# Redesigning a minibinder against UPF0301 protein EYO43_02775

The target was UPF0301 protein EYO43_02775.

Target sequence: MINKTNQINNFVGQLLIASPSLNDPNFHQTVTYICENDESGSFGLIINRPMKTNISEVLNQLNLDTPNEPGNFPVLQGGPVGLERGFVLHKEGEWENTSRINEDISITTSKDILLSMASGNGPSESLLILGYSGWGAGQLEQELKTNSWINAPASQDILFTVPYKNRWEEAINLLGVNVSNISGQIGHA

Starting binder: RRRLSIRARLREIDLARLRGEPEPPTSPYFFEDGPSFVGSSAELREIEYAYLRRRYAEELEAAQ

Predicted complex (target, then binder):
Amino acid sequence: MINKTNQINNFVGQLLIASPSLNDPNFHQTVTYICENDESGSFGLIINRPMKTNISEVLNQLNLDTPNEPGNFPVLQGGPVGLERGFVLHKEGEWENTSRINEDISITTSKDILLSMASGNGPSESLLILGYSGWGAGQLEQELKTNSWINAPASQDILFTVPYKNRWEEAINLLGVNVSNISGQIGHA
Amino acid sequence: RRRLSIRARLREIDLARLRGEPEPPTSPYFFEDGPSFVGSSAELREIEYAYLRRRYAEELEAAQ
């Protein structure tokens, strides 16, 4: 049995999966990774909305050489706010402004990680994200209660391997939502 | 001792934008040459501003 208090107060490292009924064009069919959560609100990054822009174009605009060609990975749109602000979700490694989200995932907001990526010394897995999503105090809890979102555990496969277009459906399947509905919920309360 | 979370620093920048105030220094914490990748700067700021007004104005007024 999962400790409800810890789940309610610790959304960090979980996915927010937009319910099918969520029609806000900023969030329709999105999967958002929660990076920070406390009593004053939450901060998250959408991980399934690729932009037309590639990582190499961002590095070029920052005047960084790319001798190892970082590949043709799209930049992701993390939300409707601050699209000029960059974030890198990544596995292990520390850069100047790295914050650990959990055992496996960190977020870096300093440009030094981009230099490492351009020179072939970046993290083994990373997402370059522009823009972010935010919730004010109590707002995420309210939206969960009204079924705007379904929260789910994250996996490294969903963050780094599953194709962007499949992430929404894979995130729902991670919880086994359809399996929990066999003959209704056990002990229905 | 005074290490602000990413959310707290973003909130500070966003409120400065809403109020028309100088933004606090963000280097080296955020990418400075962002999003010529996404629409015009004016169009982007209009969309962002509308979203931020809804998100923060209600919260700030309720706190006082």

All structures and binding effects here are computed estimates that only experiments could confirm.

## Trial 1

R3Y and Y51N made binding less likely, by the model, than for the starting design, which remained the reference. Binder R3 had no steady contact, whereas Y51, in helix 2, lay against target F27, P80 and V81. Losing that ring was the likelier cause, but the variant could not be placed reliably.

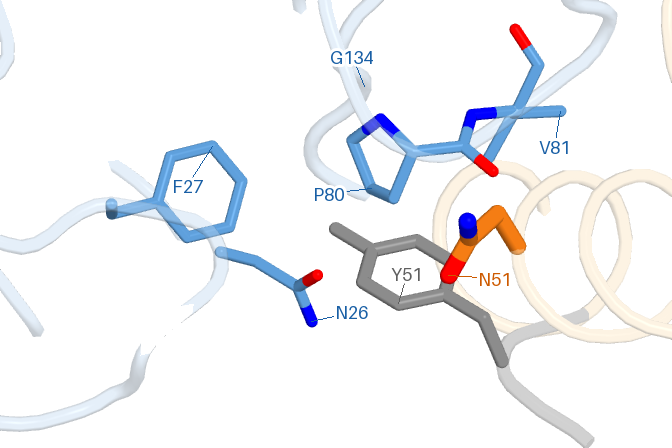
Y51N overlaid on the earlier pose, with the old side chain gray, the new one orange, and target residues including F27, P80 and V81 blue. In every panel, a dashed line is a polar contact in that particular model; only those that persist from model to model count as bonds in the text.

## Trial 2

I13Q, Y29S and F37T left the modelled interaction about the same, and the reference stood. Binder Q13 added a hydrogen bond to target R85. In the binder's loop, S29 lost tyrosine's contacts with target N97 and T109, while T37 only grazed target T53, giving up V58, Q61 and L130. New contacts from binder F31 and S36 may have helped compensate.

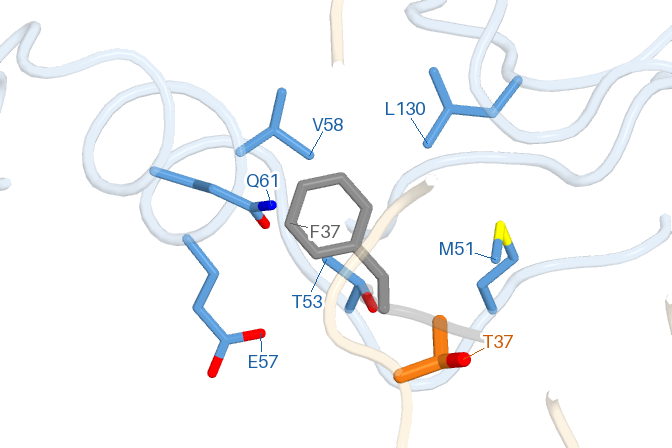
F37T beside target T53, V58, Q61 and L130.

## Trial 3

The predicted effect of L10F with D14I was negative. In binder helix 1, L10 had nestled among target F43, F87 and Y132, while D14 formed a salt bridge to target R85 and a hydrogen bond to Y132. Crowding or loss of the carboxylate could explain this, though the new pose was too uncertain to tell.

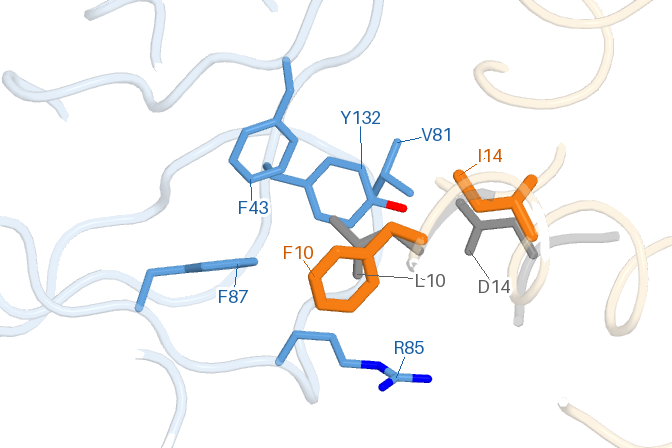
L10F and D14I with target F43, R85, F87 and Y132.

## Trial 4

With P28E and G34I, the modelled interface improved, and this design became the reference. Both original loop residues had merely brushed the target. Now E28 made a backbone hydrogen bond with target N97, and I34 rested on target V58 and L130. Covering that hydrophobic patch plausibly helped, although neither replacement was tested alone.

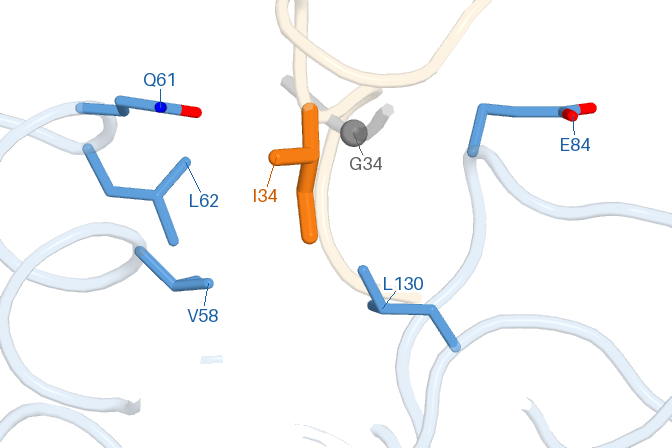
G34I near target V58, E84 and L130.

## Trial 5

F37E and L44V strengthened the modelled interaction and were carried forward. Binder E37 traded phenylalanine's packing on target V58 and L130 for hydrogen bonds to the K52 and T53 backbone and the T53 side chain. Binder V44 largely withdrew from target L83, and binder E32 gained a salt bridge to target R85. The polar gains apparently outweighed the lost packing.

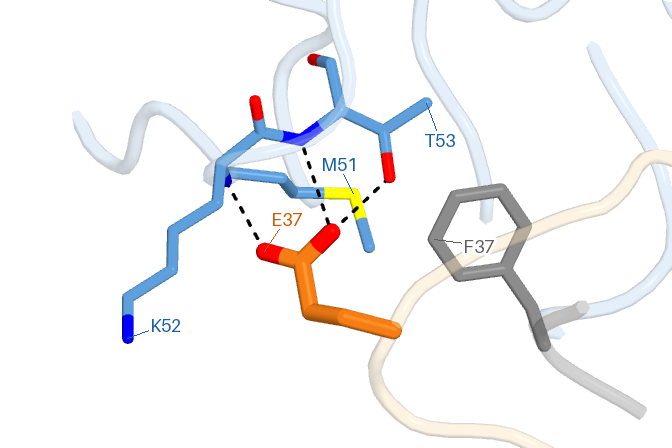
F37E with target M51, K52 and T53, the old binder overlaid on the new pose.

## Trial 6

The variant carrying I6L and Y29M was predicted to bind more weakly and was dropped. Binder L6 kept isoleucine's partners and added target F87. M29 retained the backbone hydrogen bond to target T109 but lost the one to N97, and binder E32 no longer paired with target R85. Those polar losses offered a possible explanation.

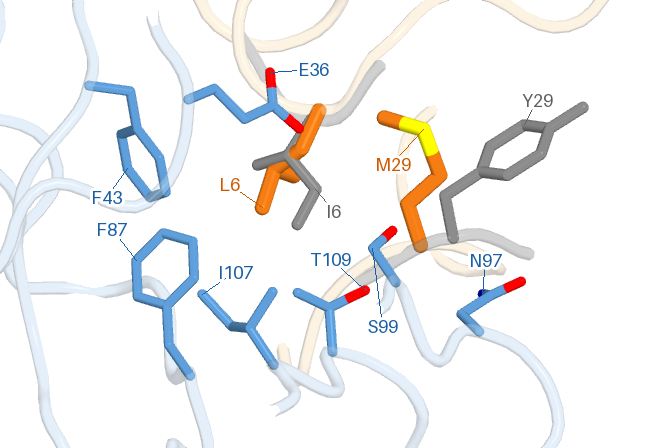
I6L and Y29M among target F43, F87, N97 and T109.

## Trial 7

After D14R, E37F and R55M, the modelled interface deteriorated sharply. Binder R14 exchanged the hydrogen bond to target Y132 for a salt bridge to E84, but brought positive charge near target R85. F37 forfeited the hydrogen bonds to target K52 and T53, and M55 the one to target G134. Each site thus lost polar anchoring, and the damage may have been cumulative.

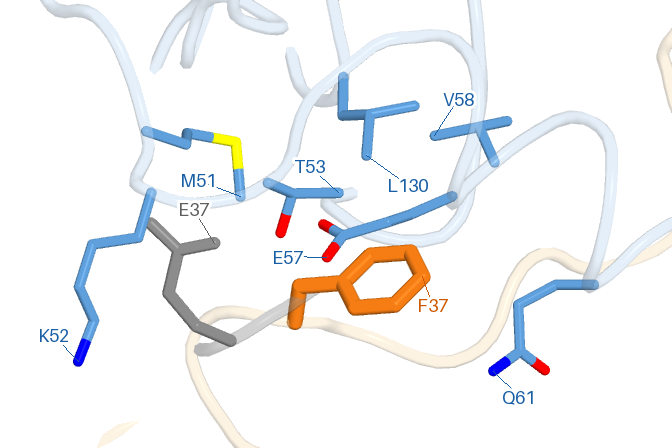
E37F alongside target K52, T53, V58 and Q61.

## Trial 8

The variant carrying Y29I, V38L and R55M was predicted to bind more tightly and became the reference. Where tyrosine had offered backbone hydrogen bonds to target N97 and T109, I29 paired its backbone with those of target G86 and T109 and packed against both, plus S110, K111 and L114. Beta-branched residues favor an extended backbone, which may have suited this pairing.

Binder L38 reached target Q77 as well as M51 and L83, and binder E28 switched from target N97 to T109. M55 still touched target G134 but lost the hydrogen bond, so it may simply have been tolerated.

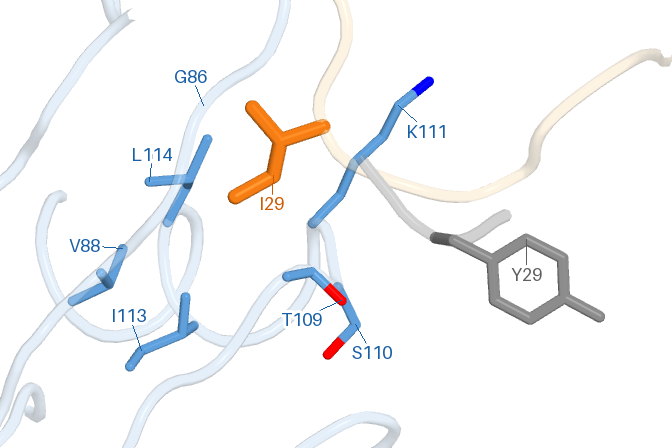
Y29I with target G86, T109, K111 and L114, the old binder overlaid on the new pose.

## Trial 9

R7L and I29H weakened the modelled interaction, leaving the reference in place. Binder L7 still lay against target G41, S42 and F43, but could not reproduce arginine's salt bridge to D38 or hydrogen bonds to S40. H29 kept only a backbone hydrogen bond to target T109. Either loss could have accounted for the result.

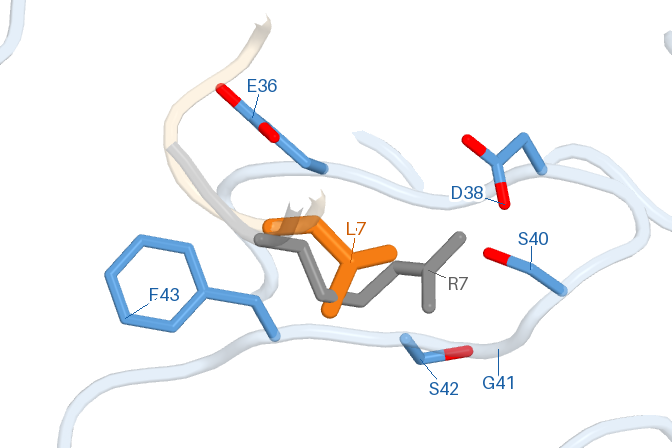
R7L beside target E36, D38, S40 and F43.

## Trial 10

R7Y together with R9L had a strongly negative predicted effect. Binder Y7 hydrogen-bonded to the backbone of target S40 and W135 but lacked the charge to pair with D38. L9 lost arginine's hydrogen bond to target T109. The binder's loop also loosened, with E28 leaving target T109 and I29 unpairing from target G86, suggesting that the disturbance spread beyond helix 1.

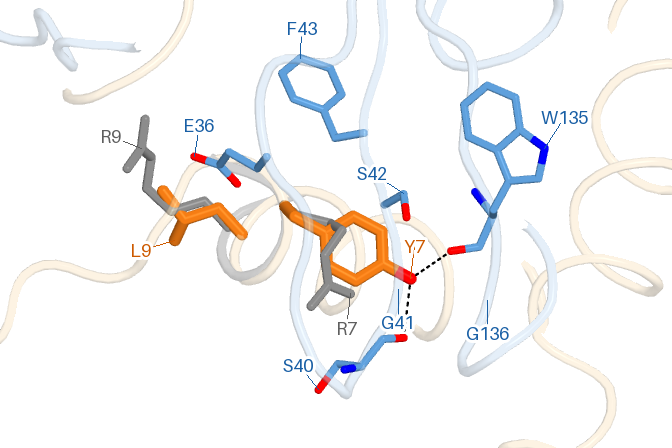
R7Y and R9L with target E36, S40, F43 and W135.

## Trial 11

I6R, R17Y and D33T made the design far less likely to bind, by the model. Binder R6 gained a hydrogen bond to target S99 but put a charge among hydrophobic F43, F87 and I107, probably a costly setting for it. Y17 lost arginine's salt bridge to target E84. Although T33 gained contacts with target V58, Q61, E84 and L130, the pose shifted and binder I29 lost its pairing with target G86.

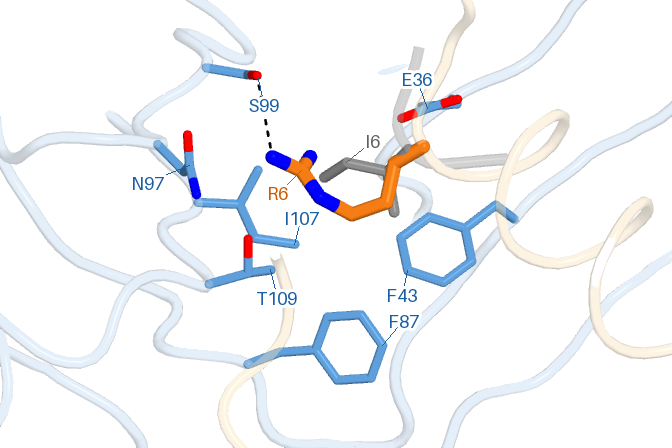
I6R among target F43, F87, S99 and I107.

## Trial 12

The modelled interaction became much weaker with I6L, D14L and R17M. Binder L6 stayed on the hydrophobic patch, gaining target F87 and losing T109. Neither L14 nor M17 found a lasting partner, so the hydrogen bond to target Y132 and the salt bridge to E84 disappeared. This end of helix 1 seemed to need polar side chains.

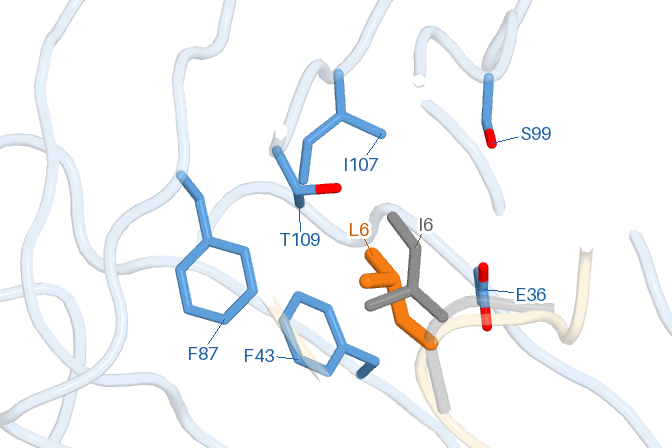
I6L near target E36, F43, F87 and I107.

## Trial 13

Combining L10R, E28L and F31M gave a design predicted to bind far more weakly. Binder R10 lost target F87 and placed a charge in an aromatic site, while L28 could not make glutamate's hydrogen bond to target T109. M31 preserved the backbone pairing with target E84 but lost L62. Binder R7 also released target S40, hinting that helix 1 sat less well.

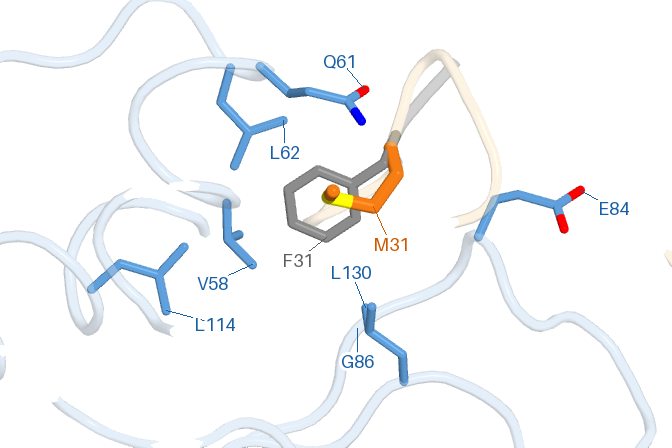
F31M with target V58, L62, E84 and L130.

## Trial 14

With I29L and L38V, the modelled interface deteriorated. Despite matching isoleucine in size, binder L29 retained only a backbone hydrogen bond to target T109, suggesting that shape mattered beyond hydrophobicity. The shorter V38 held target L83 but lost M51 and Q77, so the two effects could not be separated.

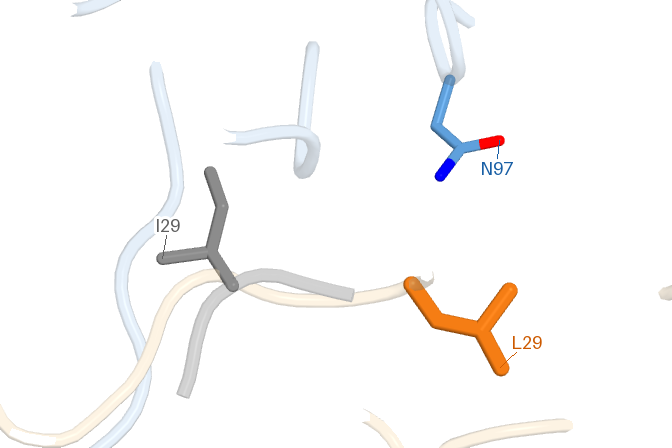
I29L and target N97, the old binder overlaid on the new pose.

## Trial 15

By the model, R17Y and L38Q made binding less likely. Binder Y17 again had nothing to replace the salt bridge to target E84. Q38 lost target Q77 and set a polar amide beside nonpolar M51 and L83, presumably a poorer match than leucine. Binder I29 also lost its backbone pairing with target G86.

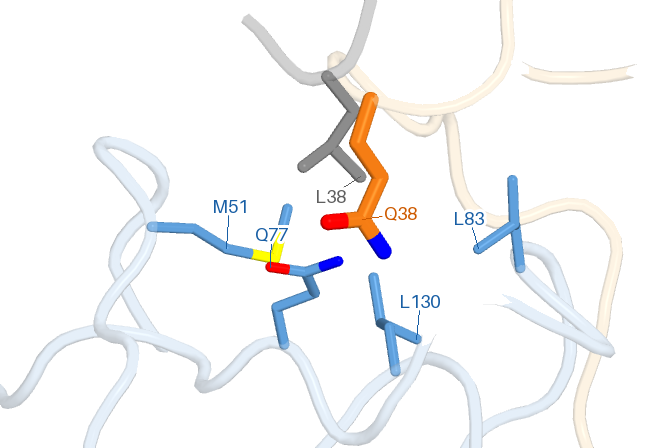
L38Q beside target M51, Q77, L83 and L130.

## Trial 16

For E28D with Y56F, the predicted effect was negative. Binder D28 made a backbone hydrogen bond to target N97 instead of engaging T109, and neighboring I29 came away from target G86. Binder position 56 had no persistent contact with either ring, so aspartate's shorter reach was the more plausible cause, though it was not isolated.

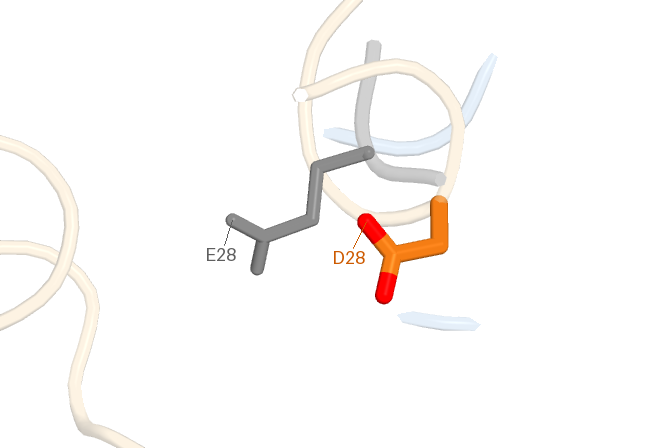
E28D, the old binder overlaid on the new pose, with no target residue close enough to draw.

## The final design and what the target favors

The best design came from trial 8 and carried P28E, Y29I, G34I, F37E, V38L, L44V and R55M. It was predicted to bind far more tightly than the start, with a confidently modelled interface.

Final binder: RRRLSIRARLREIDLARLRGEPEPPTSEIFFEDIPSELGSSAEVREIEYAYLRRMYAEELEAAQ

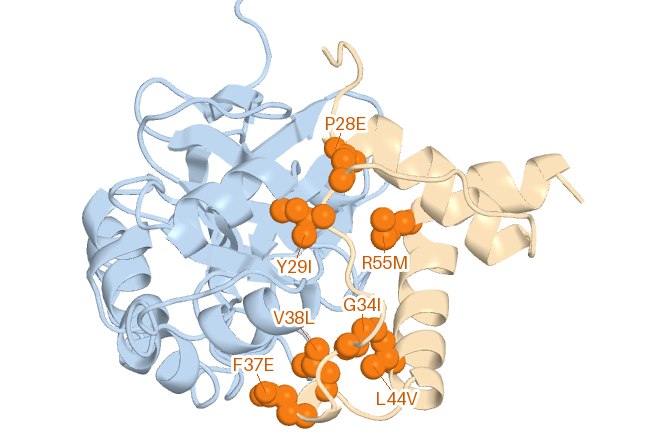
The final complex, with the target pale blue, the binder pale orange, and side chains differing from the start as orange spheres.

In binder helix 1, the predictions favored aliphatic I6 and L10 on the hydrophobic surface around target F43. Around them, binder R7, R9, D14 and R17 supplied polar links to target D38, T109, Y132 and E84, respectively. In helix 2, they favored keeping aromatic Y51 against target F27 and P80.

In the binder's loop, the preferred arrangement had E28 reaching target T109, beta-branched I29 pairing with target G86 and T109, and E37 hydrogen-bonding to target K52 and T53. Hydrophobic residues completed it: F31 on target V58, L62 and L130, and I34 and L38 around target L83.

Because replacements always came in groups, these individual preferences remain inferences. Taken together, the predictions argued against charges at binder positions 6 and 10, against stripping the charged side chains from helix 1, and against even conservative changes that loosened the loop's pairing with target G86.